Designing a minibinder against Bacteroidales SecB

The target is the preprotein translocase subunit SecB from Bacteroidales.

Target sequence: MKAVLSPLVLKDFAIVESRFEFVPQSDDVDDIEVLFNAYSIDLDFEYSKNEHFIANAVRVMINHPEDSNKLAGYSLMVEGTSIFEFKDSDELTLEDKASLMNYSGLSITINQIRGFITALTSYAPFGRYNLPTIDVNDLLSQKHAIMEKDKESESK

Starting binder: MSGITFTPEEIERLREAVAGIVAKMPPAEREAVESLLDRLEDNDDDDINRAYIQLIAIVFQFARRNGNTGFTLEF

All structures and outcomes here were computed rather than measured, with each effect inferred by comparing predicted interfaces.

Step 1. With Q61R+F71Y+L73I in place, the binder was predicted to outperform the starting design. In the binder's third helix, Q61 had hydrogen-bonded to target E79; arginine instead reached the backbone of target V16 and formed a salt bridge with E17. In the C-terminal tail, Y71 remained peripheral, and I73 kept leucine's backbone hydrogen bonds to target Y47 and K49 and its packing against S48. The new charge pair is the likeliest source of the gain, though it was not tested alone. All three substitutions were carried forward as the baseline.

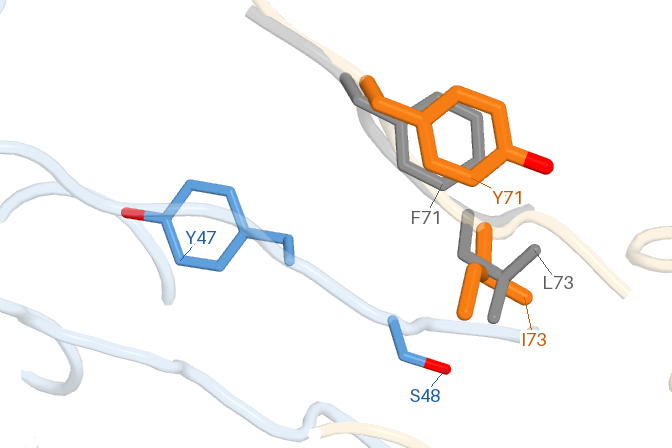
L73I and F71Y beside target Y47 and S48, with old side chains in gray, new ones in orange and target residues in blue. Only one of the repeated predictions is pictured each time, with dashes for its possible hydrogen bonds; the text counts only contacts that most of the models share.

Step 2. With E10D+I56L+R61K, the modelled hold on the target was essentially unchanged, and the baseline stayed. Lysine kept the salt bridge to target E17 without the bond to V16, and leucine lay against target S48 as isoleucine had. In the first helix, the shorter D10 gave up a hydrogen bond to target N50, while binder R13 lost its pairing with E51. These peripheral polar contacts appeared dispensable.

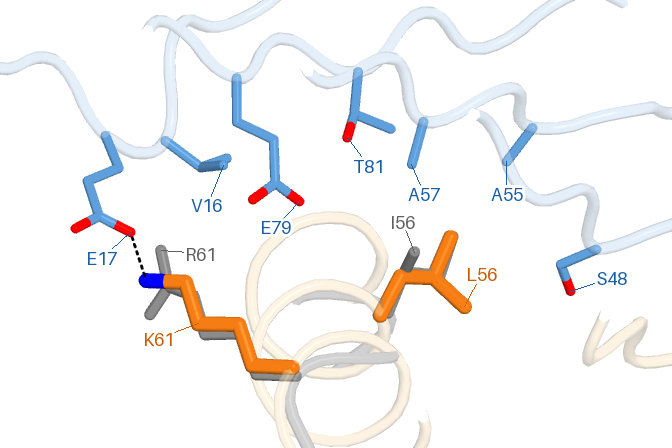
I56L and R61K among target V16, E17, S48 and E79.

Step 3. E10R+R61E+I73P lowered predicted affinity sharply. The binder could no longer be placed reliably, so there were no new contacts to read. Glutamate at 61 would face the acidic target E17, and proline at 73 lacks the amide hydrogen used in backbone pairing. Either could have hurt, as could the charge reversal at 10.

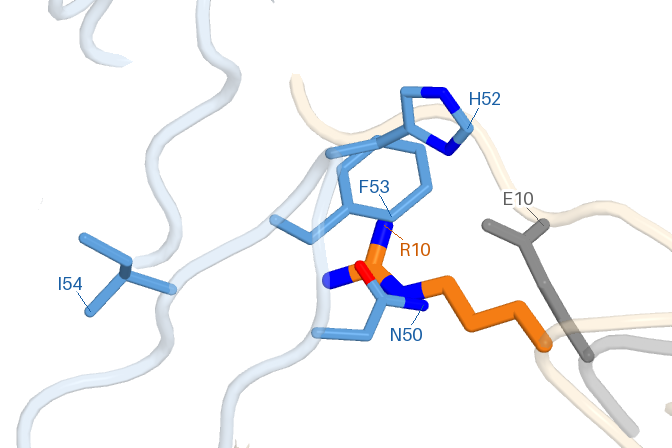
E10R near target N50, H52 and F53, with the variant laid onto the baseline's pose.

Step 4. With F6M+I53A+R64H, the binder fell far below the baseline in the prediction. Methionine in the N-terminal loop still packed on target F53. In the third helix, however, binder I53 had covered target A14, T81 and I83, and alanine only grazed I83. Histidine at 64 hydrogen-bonded to target R59 but lost arginine's salt bridges to E46 and E79. Lost nonpolar burial and lost charge pairing probably both mattered.

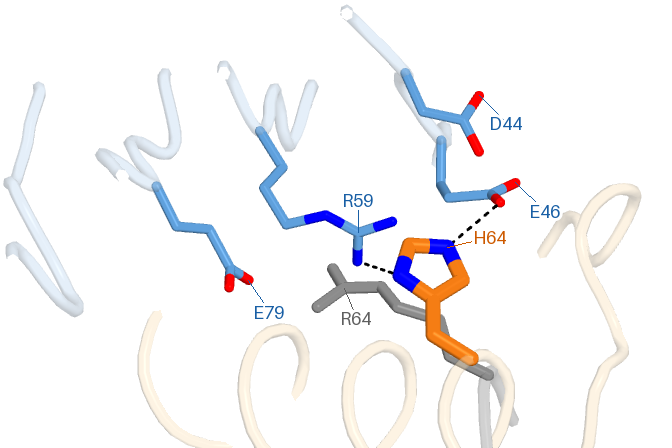
R64H with target D44, E46, R59 and E79.

Step 5. With Y52I+I56S+F60T, the computed grip loosened greatly. All three substitutions shrank side chains along the third helix. Isoleucine at 52 lost tyrosine's hydrogen bond to target S48 and its packing on A55, serine at 56 hardly reached S48, and threonine at 60 kept target E46 but left Y47 and A57. The helix seemed to need bulk to cover these target strands.

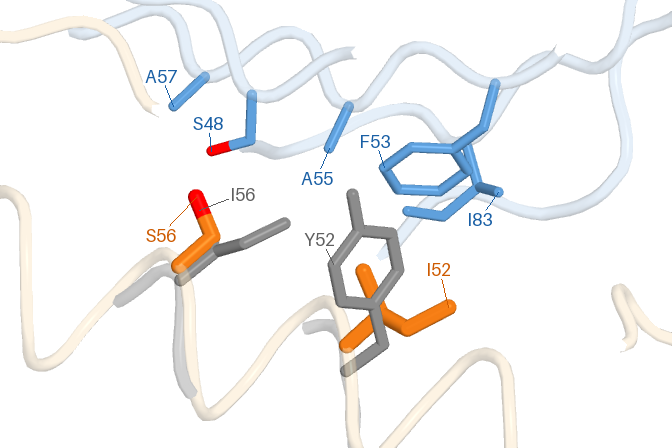
Y52I and I56S over target S48, F53, A55, A57 and I83.

Step 6. E10D+D44N+Y52F reduced predicted affinity. Binder position 44, in a loop, had no lasting target contact as either residue, and E10D had been tolerated in step 2. That pointed to Y52F, which kept the packing on target A55 and I83 but removed the hydroxyl that bonded to S48.

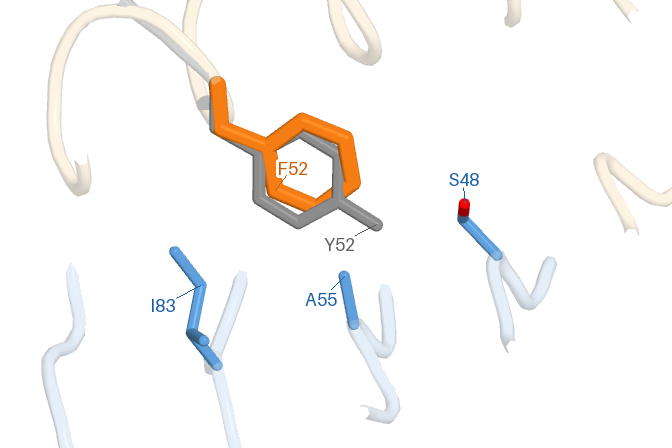
Y52F next to target S48, A55 and I83.

Step 7. Carrying Y52F+T72G+F75W, the binder was predicted to underperform the baseline. Tryptophan at the C-terminus kept the backbone pairing with target K49, added packing on F53 and hydrogen-bonded to S48. Meanwhile F52 again lacked its own bond to S48, and glycine at 72 largely gave up threonine's packing on target Y47. Whatever the larger ring contributed, it did not rescue the combination.

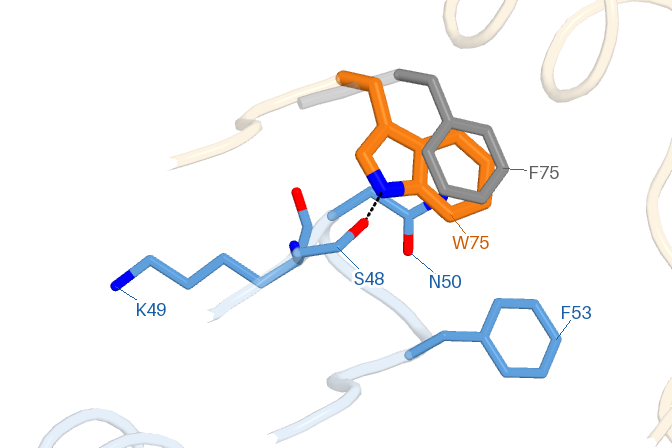
F75W against target S48, K49, N50 and F53.

Step 8. With I4Y+E10T+I73S, the modelled hold weakened drastically, and no trustworthy arrangement of the complex emerged. Binder I4 had nestled among target K11, F53 and I83, where tyrosine may be too large. Serine at 73 would remove nonpolar bulk from the tail, and threonine at 10 might not reach target N50. Without a reliable structure, these remained conjectures.

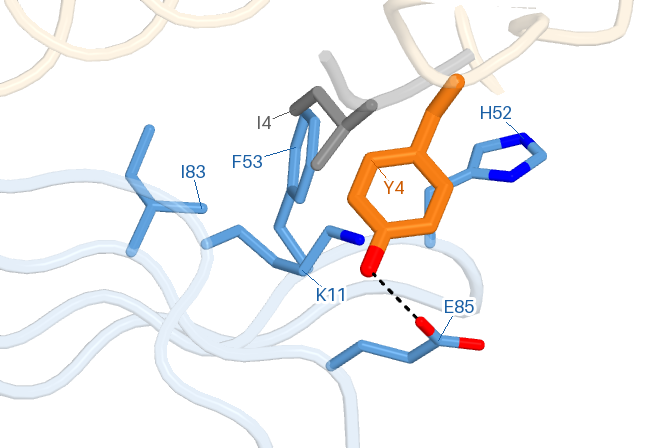
I4Y near target K11, F53, I83 and E85.

Step 9. R13N+F60N+F75D cut predicted affinity heavily. N13 lost the salt bridge to target E51, a loss tolerated in step 2. Asparagine at 60, like threonine before it, touched target E46 but not Y47 or A57. D75 kept the backbone pairing with target K49 but no longer packed on it. Replacing two aromatic rings with small polar groups was the more plausible cause.

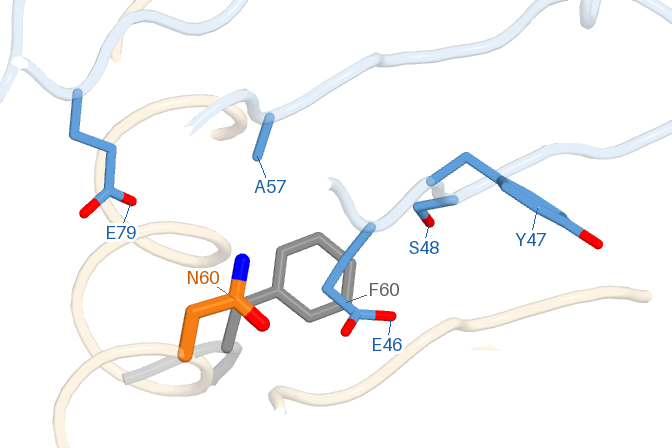
F60N with target E46, Y47 and A57.

Step 10. With T5N+E74R+F75Y in place, the binder roughly matched the baseline in the prediction, and nothing was adopted. Position 5 stayed at the margin of target F53, and tyrosine at 75 reproduced phenylalanine's contacts. R74 traded a salt bridge with target K49 for a hydrogen bond to Y47, despite now sitting near a like charge. That salt bridge evidently was not essential.

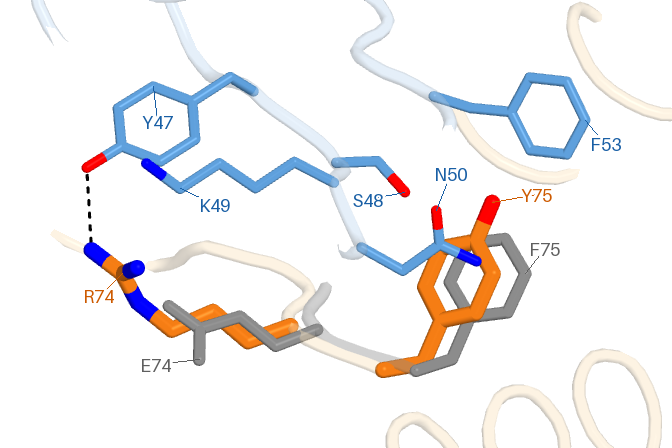
F75Y and E74R along target Y47, S48, K49 and N50.

Step 11. With I53H+I56H+R64W, the computed hold loosened markedly. Yet the contacts grew: H53 hydrogen-bonded to target D12, H56 to S48, and W64 spread over target residues including D44, F45, E46, R59 and E79. The salt bridges from position 64 were gone, however, and partly burying polar histidines in place of isoleucines may have cost more than their hydrogen bonds returned.

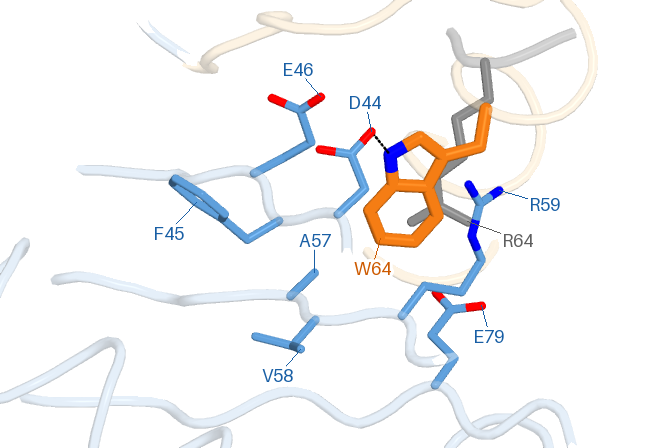
R64W across target D44, F45, E46, R59 and E79.

Step 12. F60R+R64D+T72V brought a large drop in predicted affinity. R60 paired with target E79 but left Y47 and came close to the positive R59. D64 paired with R59 instead of E46 and E79, and V72 made only glancing contact with target Y47. The rearranged charges apparently could not replace an aromatic ring beside an arginine that bridged the acidic residues.

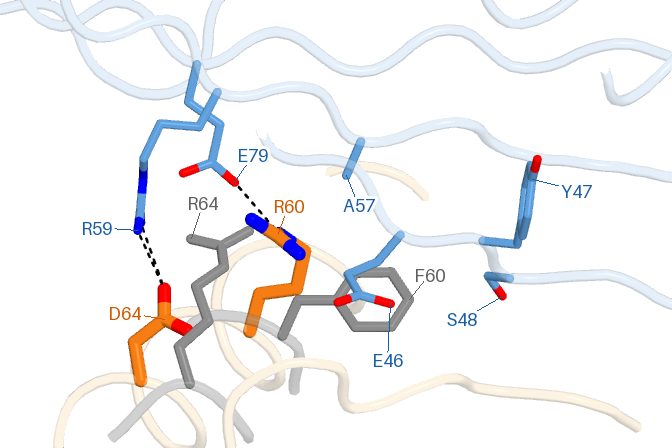
F60R and R64D around target E46, Y47, R59 and E79.

Step 13. With I56L+R64K+Y71S, the binder was expected to underperform the baseline. L56 still packed on target S48, and S71 gained a backbone hydrogen bond to E46. Lysine at 64, despite keeping the charge, made no persistent target contact. Since I56L had been tolerated, this suggested a need for arginine's reach and forked guanidinium group, although Y71S may have contributed.

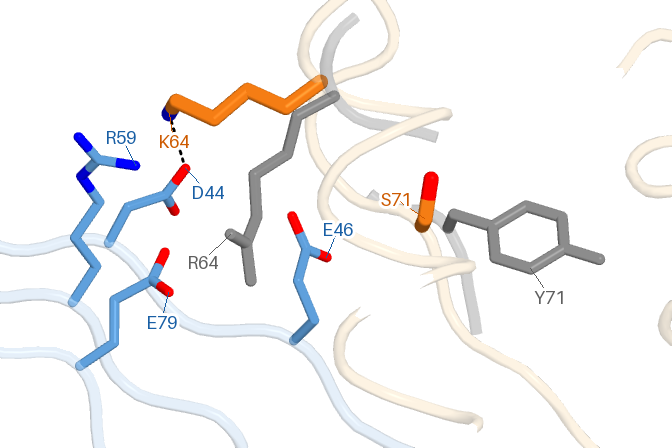
R64K and Y71S near target D44, E46, R59 and E79.

Step 14. With T5S+I53L+E74P, the modelled grip slackened severely. S5 gained a backbone hydrogen bond to target H52. Leucine at binder 53 shifted toward target D12 and F13 and off T81, and P74 nearly lost contact with target K49. Proline may have distorted the tail between its backbone-paired residues, or the helix may need isoleucine's shape; the step could not separate these.

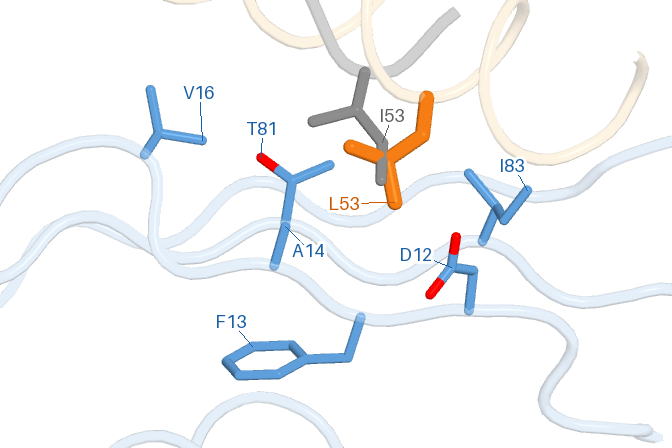
I53L over target D12, F13, A14, T81 and I83.

Step 15. M1Q+N49E+T69R left predicted affinity about the same, so the baseline stood. Threonine 69, in the loop after the third helix, had hydrogen-bonded to target D150. Arginine formed a salt bridge with target D44, bonded through its backbone to K143 and packed on I146. Q1 found no stable partner, and binder E49 lost asparagine's hydrogen bond to target D12. Putting an acid beside D12 may have offset a gain at 69.

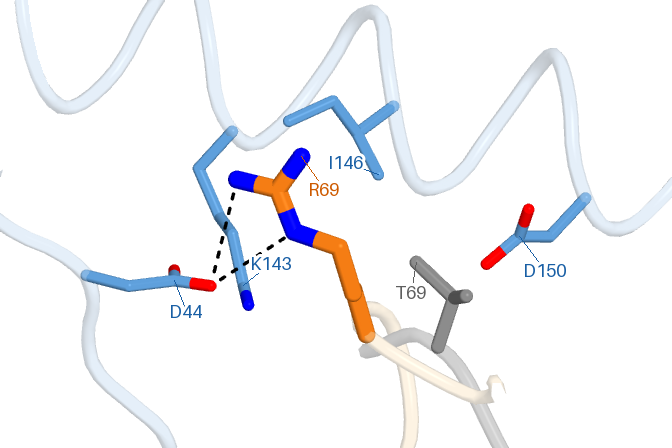
T69R with target D44, K143, I146 and D150.

Step 16. With R13Y+R64E+I73Y in place, the binder was predicted to fall well short of the baseline. Y13 lost the link to target E51, while Y73 preserved the tail's backbone pairing and added packing on target E46. E64, like aspartate earlier, paired with target R59 and abandoned E46 and E79. An acid between those glutamates was the most likely liability.

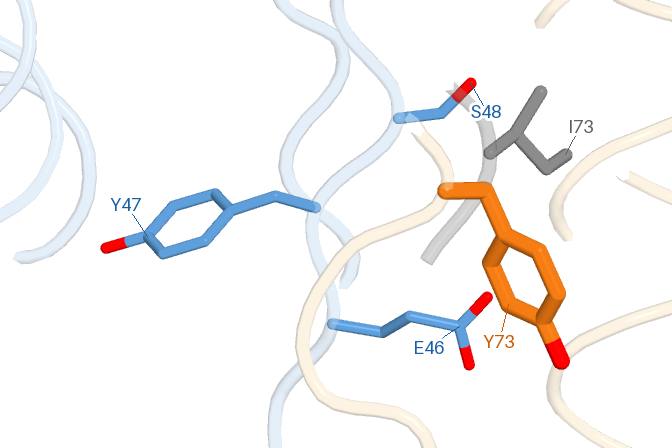
I73Y beside target E46, Y47 and S48.

Step 17. With Y52E+I56L+F60L, the computed hold loosened. Glutamate at 52 kept a hydrogen bond to target S48 but left A55, which L56 now touched. Leucine at 60 packed on target E46 and missed Y47 and A57. A hydrogen bond at 52 and a nonpolar residue at 60 were thus not enough together, suggesting that ring shape mattered at one or both.

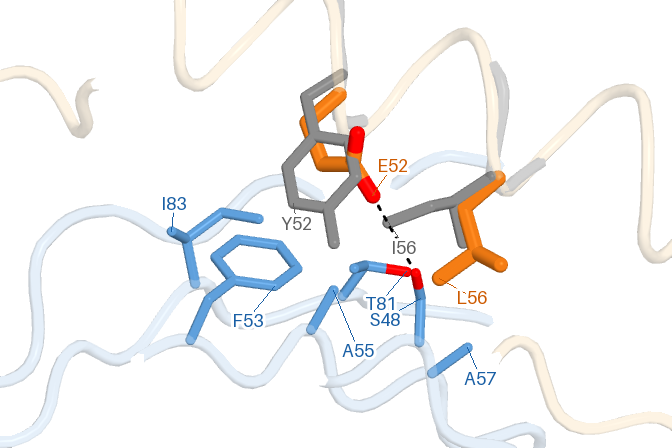
Y52E and I56L among target S48, F53, A55 and I83.

Step 18. M1N+G3P+T69R raised predicted affinity, and all three substitutions entered the baseline. N1 hydrogen-bonded to the backbone of target L10, where methionine had made no steady contact. P3 stayed marginal to target K11 but may have stiffened the N-terminal loop. R69 again engaged target D44, K143 and I146, and the backbone of binder G70 bonded to D150. Because T69R had also appeared in the neutral step 15, the difference presumably came from the new N-terminus, from retaining N49, or from both.

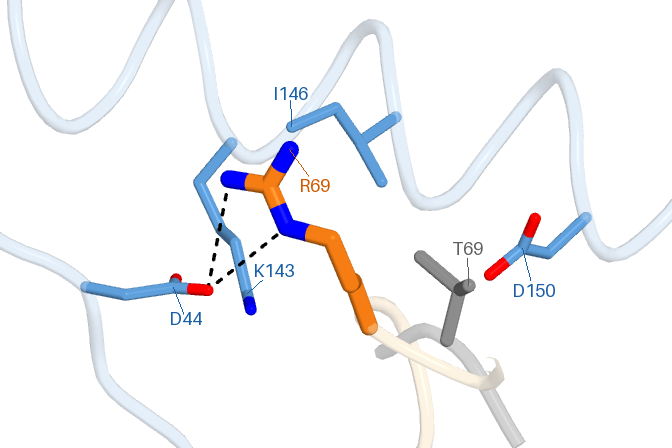
T69R among target D44, K143, I146 and D150.

The best design overall came from step 18 and carried M1N+G3P+Q61R+T69R+F71Y+L73I. It was predicted to bind far better than the starting design, with a confidently modelled interface.

Final binder: NSPITFTPEEIERLREAVAGIVAKMPPAEREAVESLLDRLEDNDDDDINRAYIQLIAIVFRFARRNGNRGYTIEF

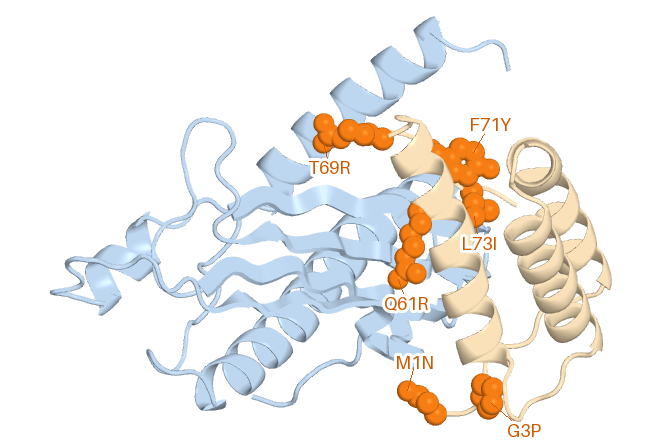
The final complex, with the target in pale blue, the binder in pale orange and side chains that differ from the start as orange spheres.

The predictions favor a binder whose third helix covers the target's strands with well-fitted side chains: tyrosine at 52 to pack on target A55 and I83 and bond to S48, isoleucine at 53 over A14, T81 and I83, isoleucine or leucine at 56, and phenylalanine at 60 against E46, Y47 and A57. Around this core they favor positive charge facing the target's acids, with arginine at 64 for E46 and E79, arginine or lysine at 61 for E17, and possibly arginine at 69 for D44.

At the ends, the predictions favor a tail that pairs its backbone with target Y47 and K49, with isoleucine or leucine at 73 and phenylalanine or tyrosine at 75, and an N-terminal loop that keeps I4 against target K11, F53 and I83. They disfavor small or polar replacements in the helical core, acids at 61 or 64, and proline at 73 or 74, though each was tested only alongside other substitutions. Extra contacts elsewhere did not compensate for losing the core packing or the salt bridges of binder R64.